Q: The target is annotated as flagellar motor protein MotA from Alphaproteobacteria, possibly a single domain of it: MAEKQIEEFRALFLDRQNQLIADEILSTGTVDYTPIYPREVMKRALTLSASAMIIVHNHPSGDPTPSKADIQMTKQLDEISKSLGIVLHDHLIIARGSEYSFKSEGLL

The starting design is an 81-residue minibinder: MTEEEVSRIARSLPEEKRPAFLVLYYVDPELGLALAQSRKTAKSAKSAEIVAERIYEAAGLDPEEAERRIEEGKRLLERLR

In silico complex, binder last:
Amino acid sequence: MAEKQIEEFRALFLDRQNQLIADEILSTGTVDYTPIYPREVMKRALTLSASAMIIVHNHPSGDPTPSKADIQMTKQLDEISKSLGIVLHDHLIIARGSEYSFKSEGLL
Amino acid sequence: MTEEEVSRIARSLPEEKRPAFLVLYYVDPELGLALAQSRKTAKSAKSAEIVAERIYEAAGLDPEEAERRIEEGKRLLERLR
């Protein structure tokens, strides 16, 4: 089973030189009901004066394939962040022994 | 915050930042204030309106309420011009 049994979303906020300025947990919900809201992510990014970010979360199932909800949230966040001059570099889904990168798969 | 206080903040900002601040503030005050304090800005009032609409859409909130709040910010912007 996955090392974590709960989906956990994190944001790595970066400056203009891609140096890490913060690593924050966005959600540590129980299964099914802790969505990521772009407005909350953007509030943190703006407060930190971040120039870019990477979203990371795990799939406890062991399957790193993004859900439809993962894809929709990522597209929404990308659109919003671009409009505010903040780059979403990637969204990484981590599963035991494997990973999925939205950027590598052409979805970012 | 009162309308007078919001107006004072808006006037303290670079002119190119005022539309985005006002539109976003009335949609989500914390988001608007975070924008005001950052080096980032939406490039236009229209960009800020898109952000507001996408925020409401992502949260499953009523798009007509988003429009009402966007219009509130735009009305104050016009009063400052």

Where do they meet?

A: The site combines nonpolar target residues, including Met42, Leu46, Ile80 and Leu84, with the charged Arg39, Lys43 and Glu79. The binder covers it with helices 3 and 4 and nearby loops. All structures here are models, and all binding effects are computed from them rather than measured.

Q: What does L35Y do in the binder's helix 3?

A: L35Y is predicted to be beneficial and becomes the current lead. Leu35 rests against target Leu46, whereas Tyr35 only grazes target Leu46 and Leu84. Binder Val51 gains contact with target Ile80, while binder Ala34 loses target Leu46. The tyrosine's own contacts do not explain the gain.

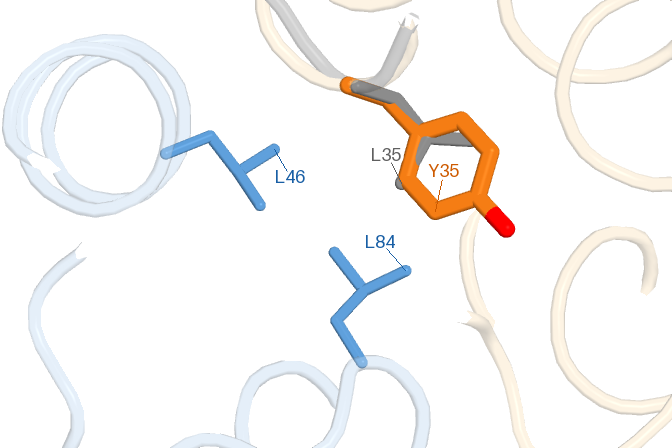
L35Y beside target Leu46 and Leu84, with the old side chain gray, the new one orange and target residues blue. The close-ups each come from a single predicted structure, whose polar contacts are dashed; the text goes by what most predictions agree on, which may be fewer bonds.

Q: And adding L31F?

A: Computed binding goes up, so L31F is kept. Leu31 touches target Met42 and Lys43; Phe31 also reaches target Arg39, Leu46 and Leu84. The larger ring probably fills this mostly nonpolar surface better. Nearby, binder Tyr35 settles onto target Leu84 and binder Glu30 gains a salt bridge to target Arg39, though binder Asp28 loses its bridge to target Lys43.

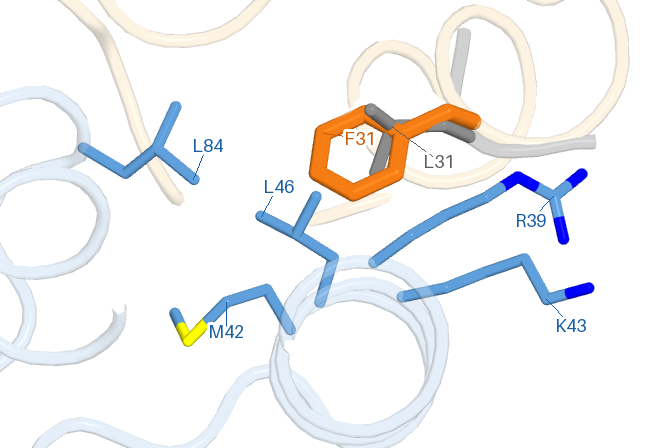
L31F among target Arg39, Met42, Lys43, Leu46 and Leu84.

Q: What about A42K with I55L?

A: This variant scores far below the current lead. The binder's loop residue Ala42 brushes target Ser83 and Leu84, but Lys42 finds no lasting partner. In helix 4, Leu55 keeps isoleucine's contact with target Arg39 and adds Ile80. Meanwhile, binder Tyr35 loses target Leu84, and binder Val51 loses target Ile80. Those losses may matter, but neither substitution can be blamed individually.

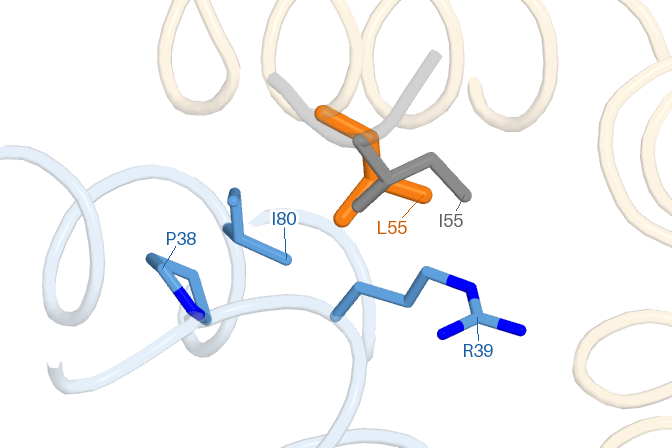
I55L near target Pro38, Arg39 and Ile80.

Q: How do M1P and R54I fare together?

A: The pair is predicted to be advantageous, and both join the current lead. Binder position 1 stays off the target either way. In helix 4, Arg54 forms a salt bridge with target Glu79 and touches Ile80; Ile54 gives up the bridge and lies against target Gln76, Glu79 and Ile80. Compact nonpolar packing is a plausible explanation, although the substitutions are not separated here.

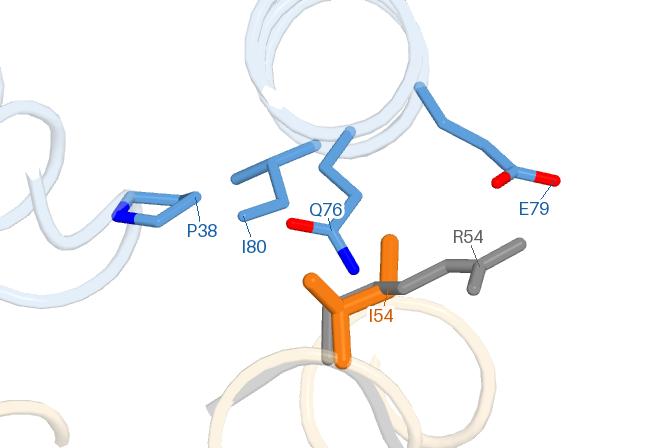
R54I with target Pro38, Gln76, Glu79 and Ile80.

Q: What happens with I54H plus A59Y?

A: Computed binding drops sharply. His54 touches the same target residues as Ile54 and adds a hydrogen bond to Glu79. Binder Ala59 only skims target Arg39, while Tyr59 leans on it and hydrogen-bonds to target Glu40. These added contacts do not explain the drop, and this variant alone cannot assign it to either substitution.

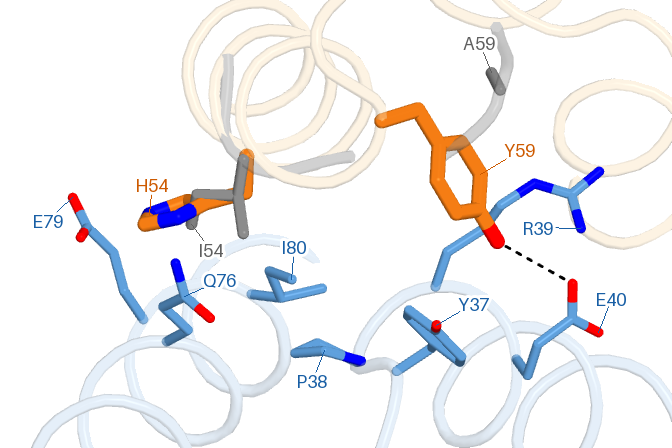
I54H and A59Y with target Tyr37, Pro38, Arg39, Glu40, Gln76, Glu79 and Ile80.

Q: And S47A, in helix 4?

A: S47A is predicted to be neutral and is not kept. Serine and alanine both sit against target Ser83, suggesting that the binder's hydroxyl contributes little.

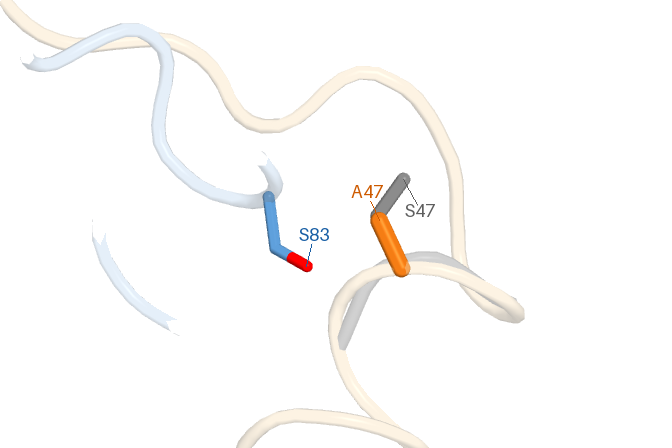
S47A beside target Ser83.

Q: What does A34V do in helix 3?

A: A34V scores about level with the current lead, which stays. Valine retains alanine's contact with target Leu46 and adds target Lys43, while binder Ile50 loses target Glu79. The extra nonpolar surface brings no evident net gain.

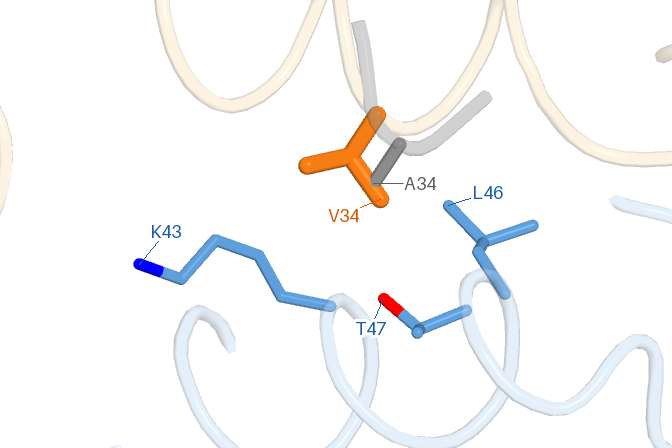
A34V near target Lys43, Leu46 and Thr47.

Q: How about V51R, in helix 4?

A: The V51R variant is expected to be a much weaker binder. Val51 nestles against target Ile80 and Leu84, but with arginine the complex cannot be modelled reliably. A long, charged side chain probably suits this nonpolar patch poorly.

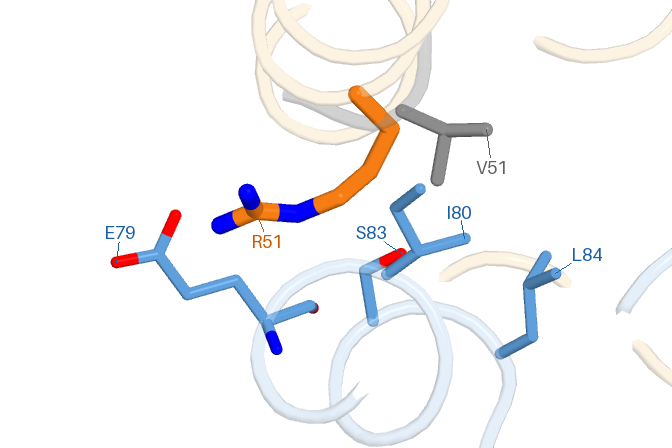
V51R with target Glu79, Ile80, Ser83 and Leu84.

Q: And A42I combined with A59L?

A: The combination is predicted to be strongly deleterious. Where the alanines make only glancing contact, Ile42 presses on target Leu84 and Leu59 on target Arg39. However, binder Phe31 loses target Leu84, binder Tyr35 loses target Leu46, and the binder's own Arg39 loses its backbone hydrogen bond to target Ser49. Added bulk at either position may displace existing contacts.

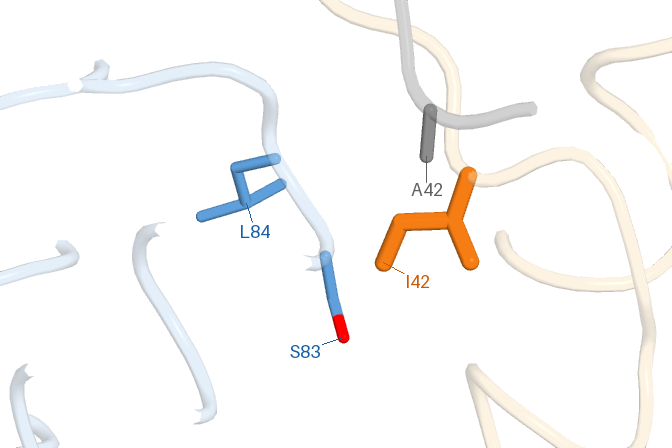
A42I beside target Ser83 and Leu84.

Q: What about D28T, in the loop before helix 3?

A: Computed binding goes down steeply with D28T. Asp28 forms a salt bridge with target Arg39, which the uncharged threonine hardly reaches. Binder Tyr35 also loses target Leu46, and binder Arg39 parts from target Ser49. The charge pair may therefore help seat the wider interface.

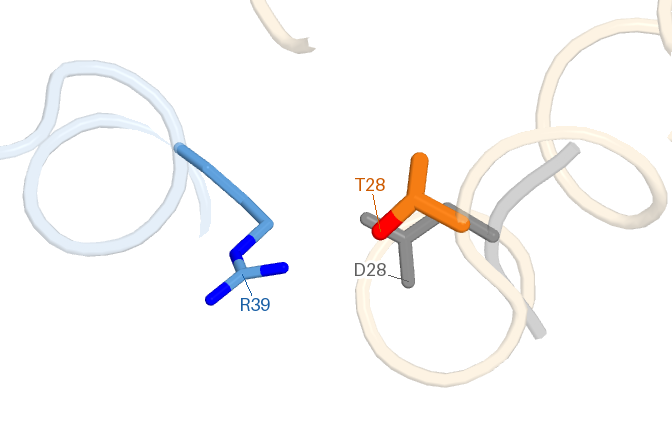
D28T next to target Arg39.

Q: And K43R, in the binder loop between helices 3 and 4?

A: K43R is predicted to be tolerated, with no gain to carry forward. Binder Lys43 just grazes target Ser83, and arginine makes no persistent contact. This position seems peripheral.

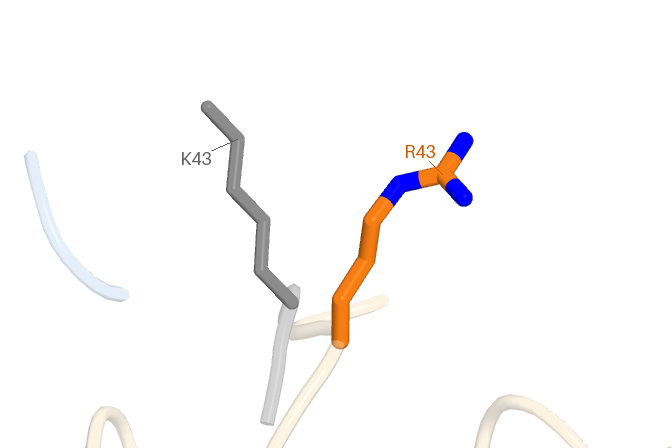
K43R, with no target residue close enough to be drawn.

Q: What does V51W do?

A: V51W is predicted to be severely damaging. Valine's fit against target Ile80 and Leu84 gives way to a complex too uncertain to interpret. Since the largely nonpolar tryptophan fares badly just as arginine does, size is the likely shared problem.

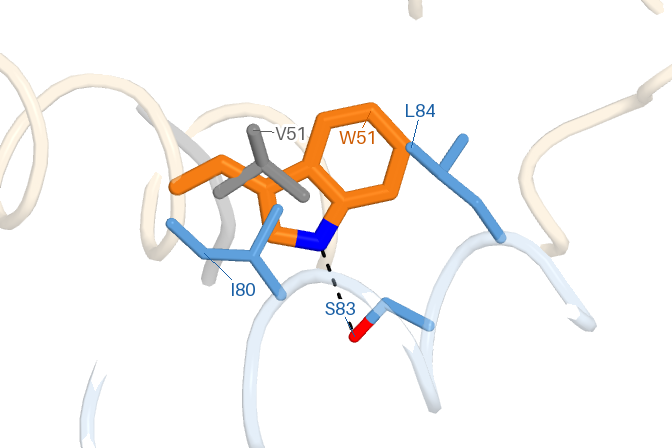
V51W with target Ile80, Ser83 and Leu84.

Q: How does A34D compare?

A: Computed binding is essentially unchanged, so Ala34 stays. Aspartate keeps the contact with target Leu46 and adds a salt bridge to target Lys43. The cost of taking water away from the charges may offset their attraction. As with valine, an extra contact here brings no predicted benefit.

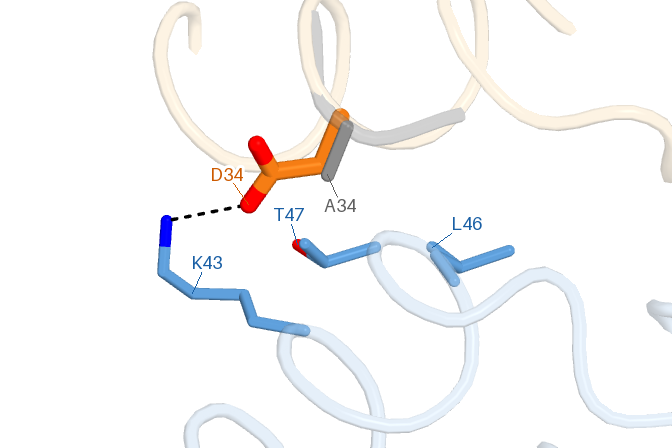
A34D near target Lys43, Leu46 and Thr47.

Q: And I54A?

A: I54A scores far below the current lead. Ile54 spans target Gln76, Glu79 and Ile80, whereas alanine reaches only Ile80. This substitution stands alone, supporting the inference that isoleucine's coverage of that target helix matters.

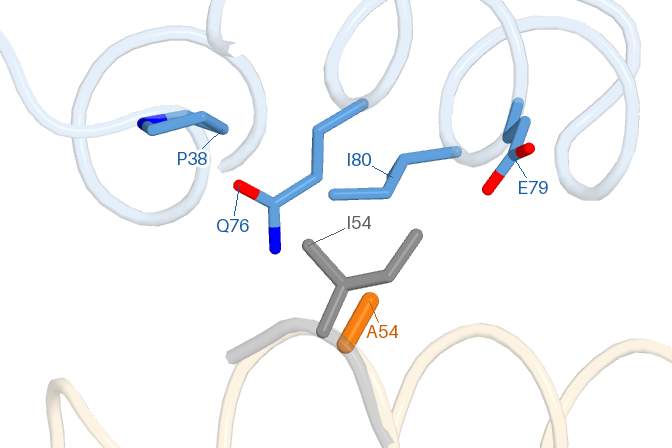
I54A with target Pro38, Gln76, Glu79 and Ile80.

Q: What about A59Y by itself?

A: A59Y is predicted to be highly deleterious. In place of alanine's light touch on target Arg39, tyrosine lies against target Tyr37 and Arg39 and hydrogen-bonds to Glu40. The contacts give no clear reason, though bulk may be unwelcome here, which would also fit the variant containing A59L. Tyrosine could thus account for the drop when paired with I54H, leaving histidine's own effect unknown.

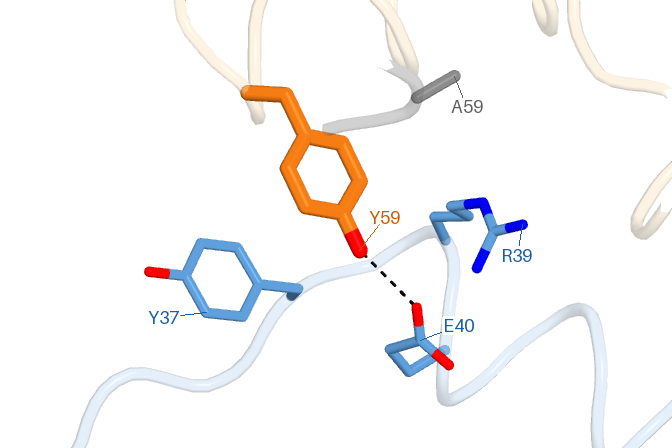
A59Y near target Tyr37, Arg39 and Glu40, with the old binder laid onto the new pose.

Q: What happens with K40R, in the loop after helix 3?

A: K40R is predicted to be neutral, and lysine is retained. Both side chains lie along target Leu46 and Ile86. Arginine trades a hydrogen bond to the backbone of target Gly85 for one to target Ser51, and comes near the positive charge of target Arg16. These changes may roughly cancel.

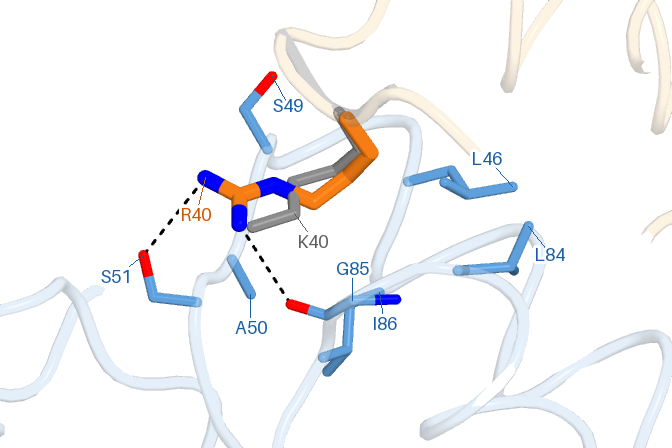
K40R among target Leu46, Ser49, Ala50, Ser51, Leu84, Gly85 and Ile86.

Q: And A58Q, in helix 4?

A: A58Q scores about the same as the current lead and is not adopted. Ala58 already contacts target Arg39. Glutamine keeps that contact, hydrogen-bonds to the same residue's backbone and reaches target Tyr37. Immobilizing a flexible polar side chain may cost as much as these contacts return.

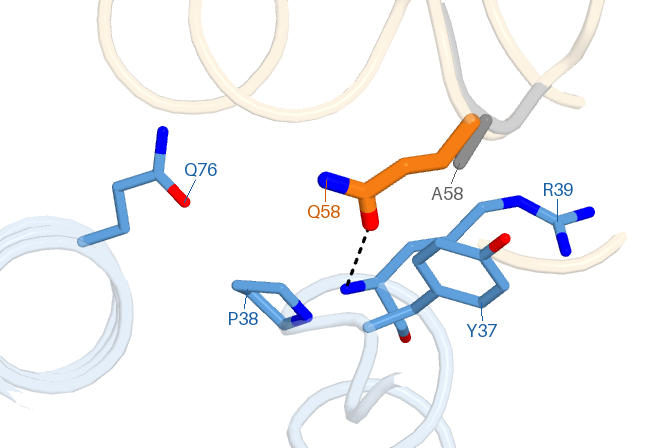
A58Q with target Tyr37, Pro38, Arg39 and Gln76.

Q: How does I55R fare?

A: I55R is expected to give a far weaker binder. Ile55 rests on target Arg39, and the arginine variant has no dependable modelled placement. Repulsion between the positive side chains is a reasonable guess.

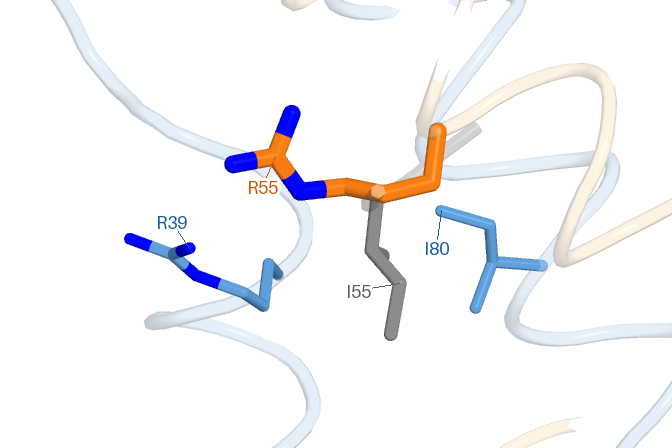
I55R near target Arg39 and Ile80.

Q: Which design comes out best overall?

A: The one carrying M1P, L31F, L35Y and R54I. Its computed binding is far above that of the start, and its interface is predicted with confidence. Its sequence is: PTEEEVSRIARSLPEEKRPAFLVLYYVDPEFGLAYAQSRKTAKSAKSAEIVAEIIYEAAGLDPEEAERRIEEGKRLLERLR

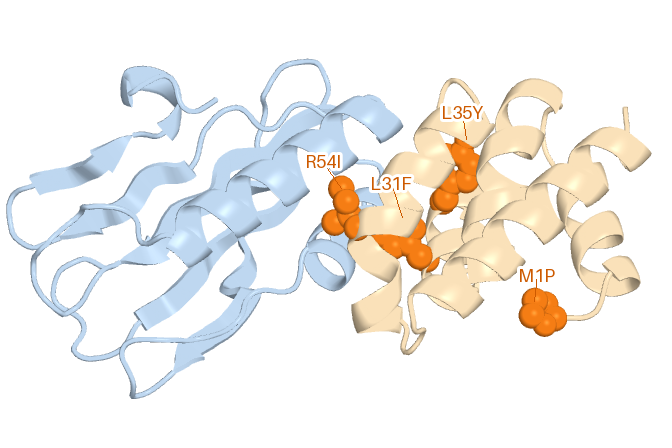
The whole final complex, with the target pale blue, the binder pale orange and the side chains changed by M1P, L31F, L35Y and R54I as orange spheres.

Q: So what does this target want from a binder?

A: The predictions favor aromatic residues on helix 3: Phe31 over target Met42, Leu46 and Leu84, with Tyr35 alongside. On helix 4 they favor branched nonpolar residues, with Val51 on target Ile80 and Leu84, Ile54 across target Gln76, Glu79 and Ile80, and Ile55 against target Arg39. They also favor keeping the acidic Asp28 opposite target Arg39. Binder Glu30 bridges to target Arg39 and Lys43, though no variant tests its contribution.

Binder positions 34, 40, 43, 47 and 58 accept the substitutions tried without predicted gain, even where a salt bridge or hydrogen bond is added. The predictions argue against bulky residues at binder positions 51 and 59, arginine at 55, shrinking 54 to alanine, and giving up the negative charge at 28.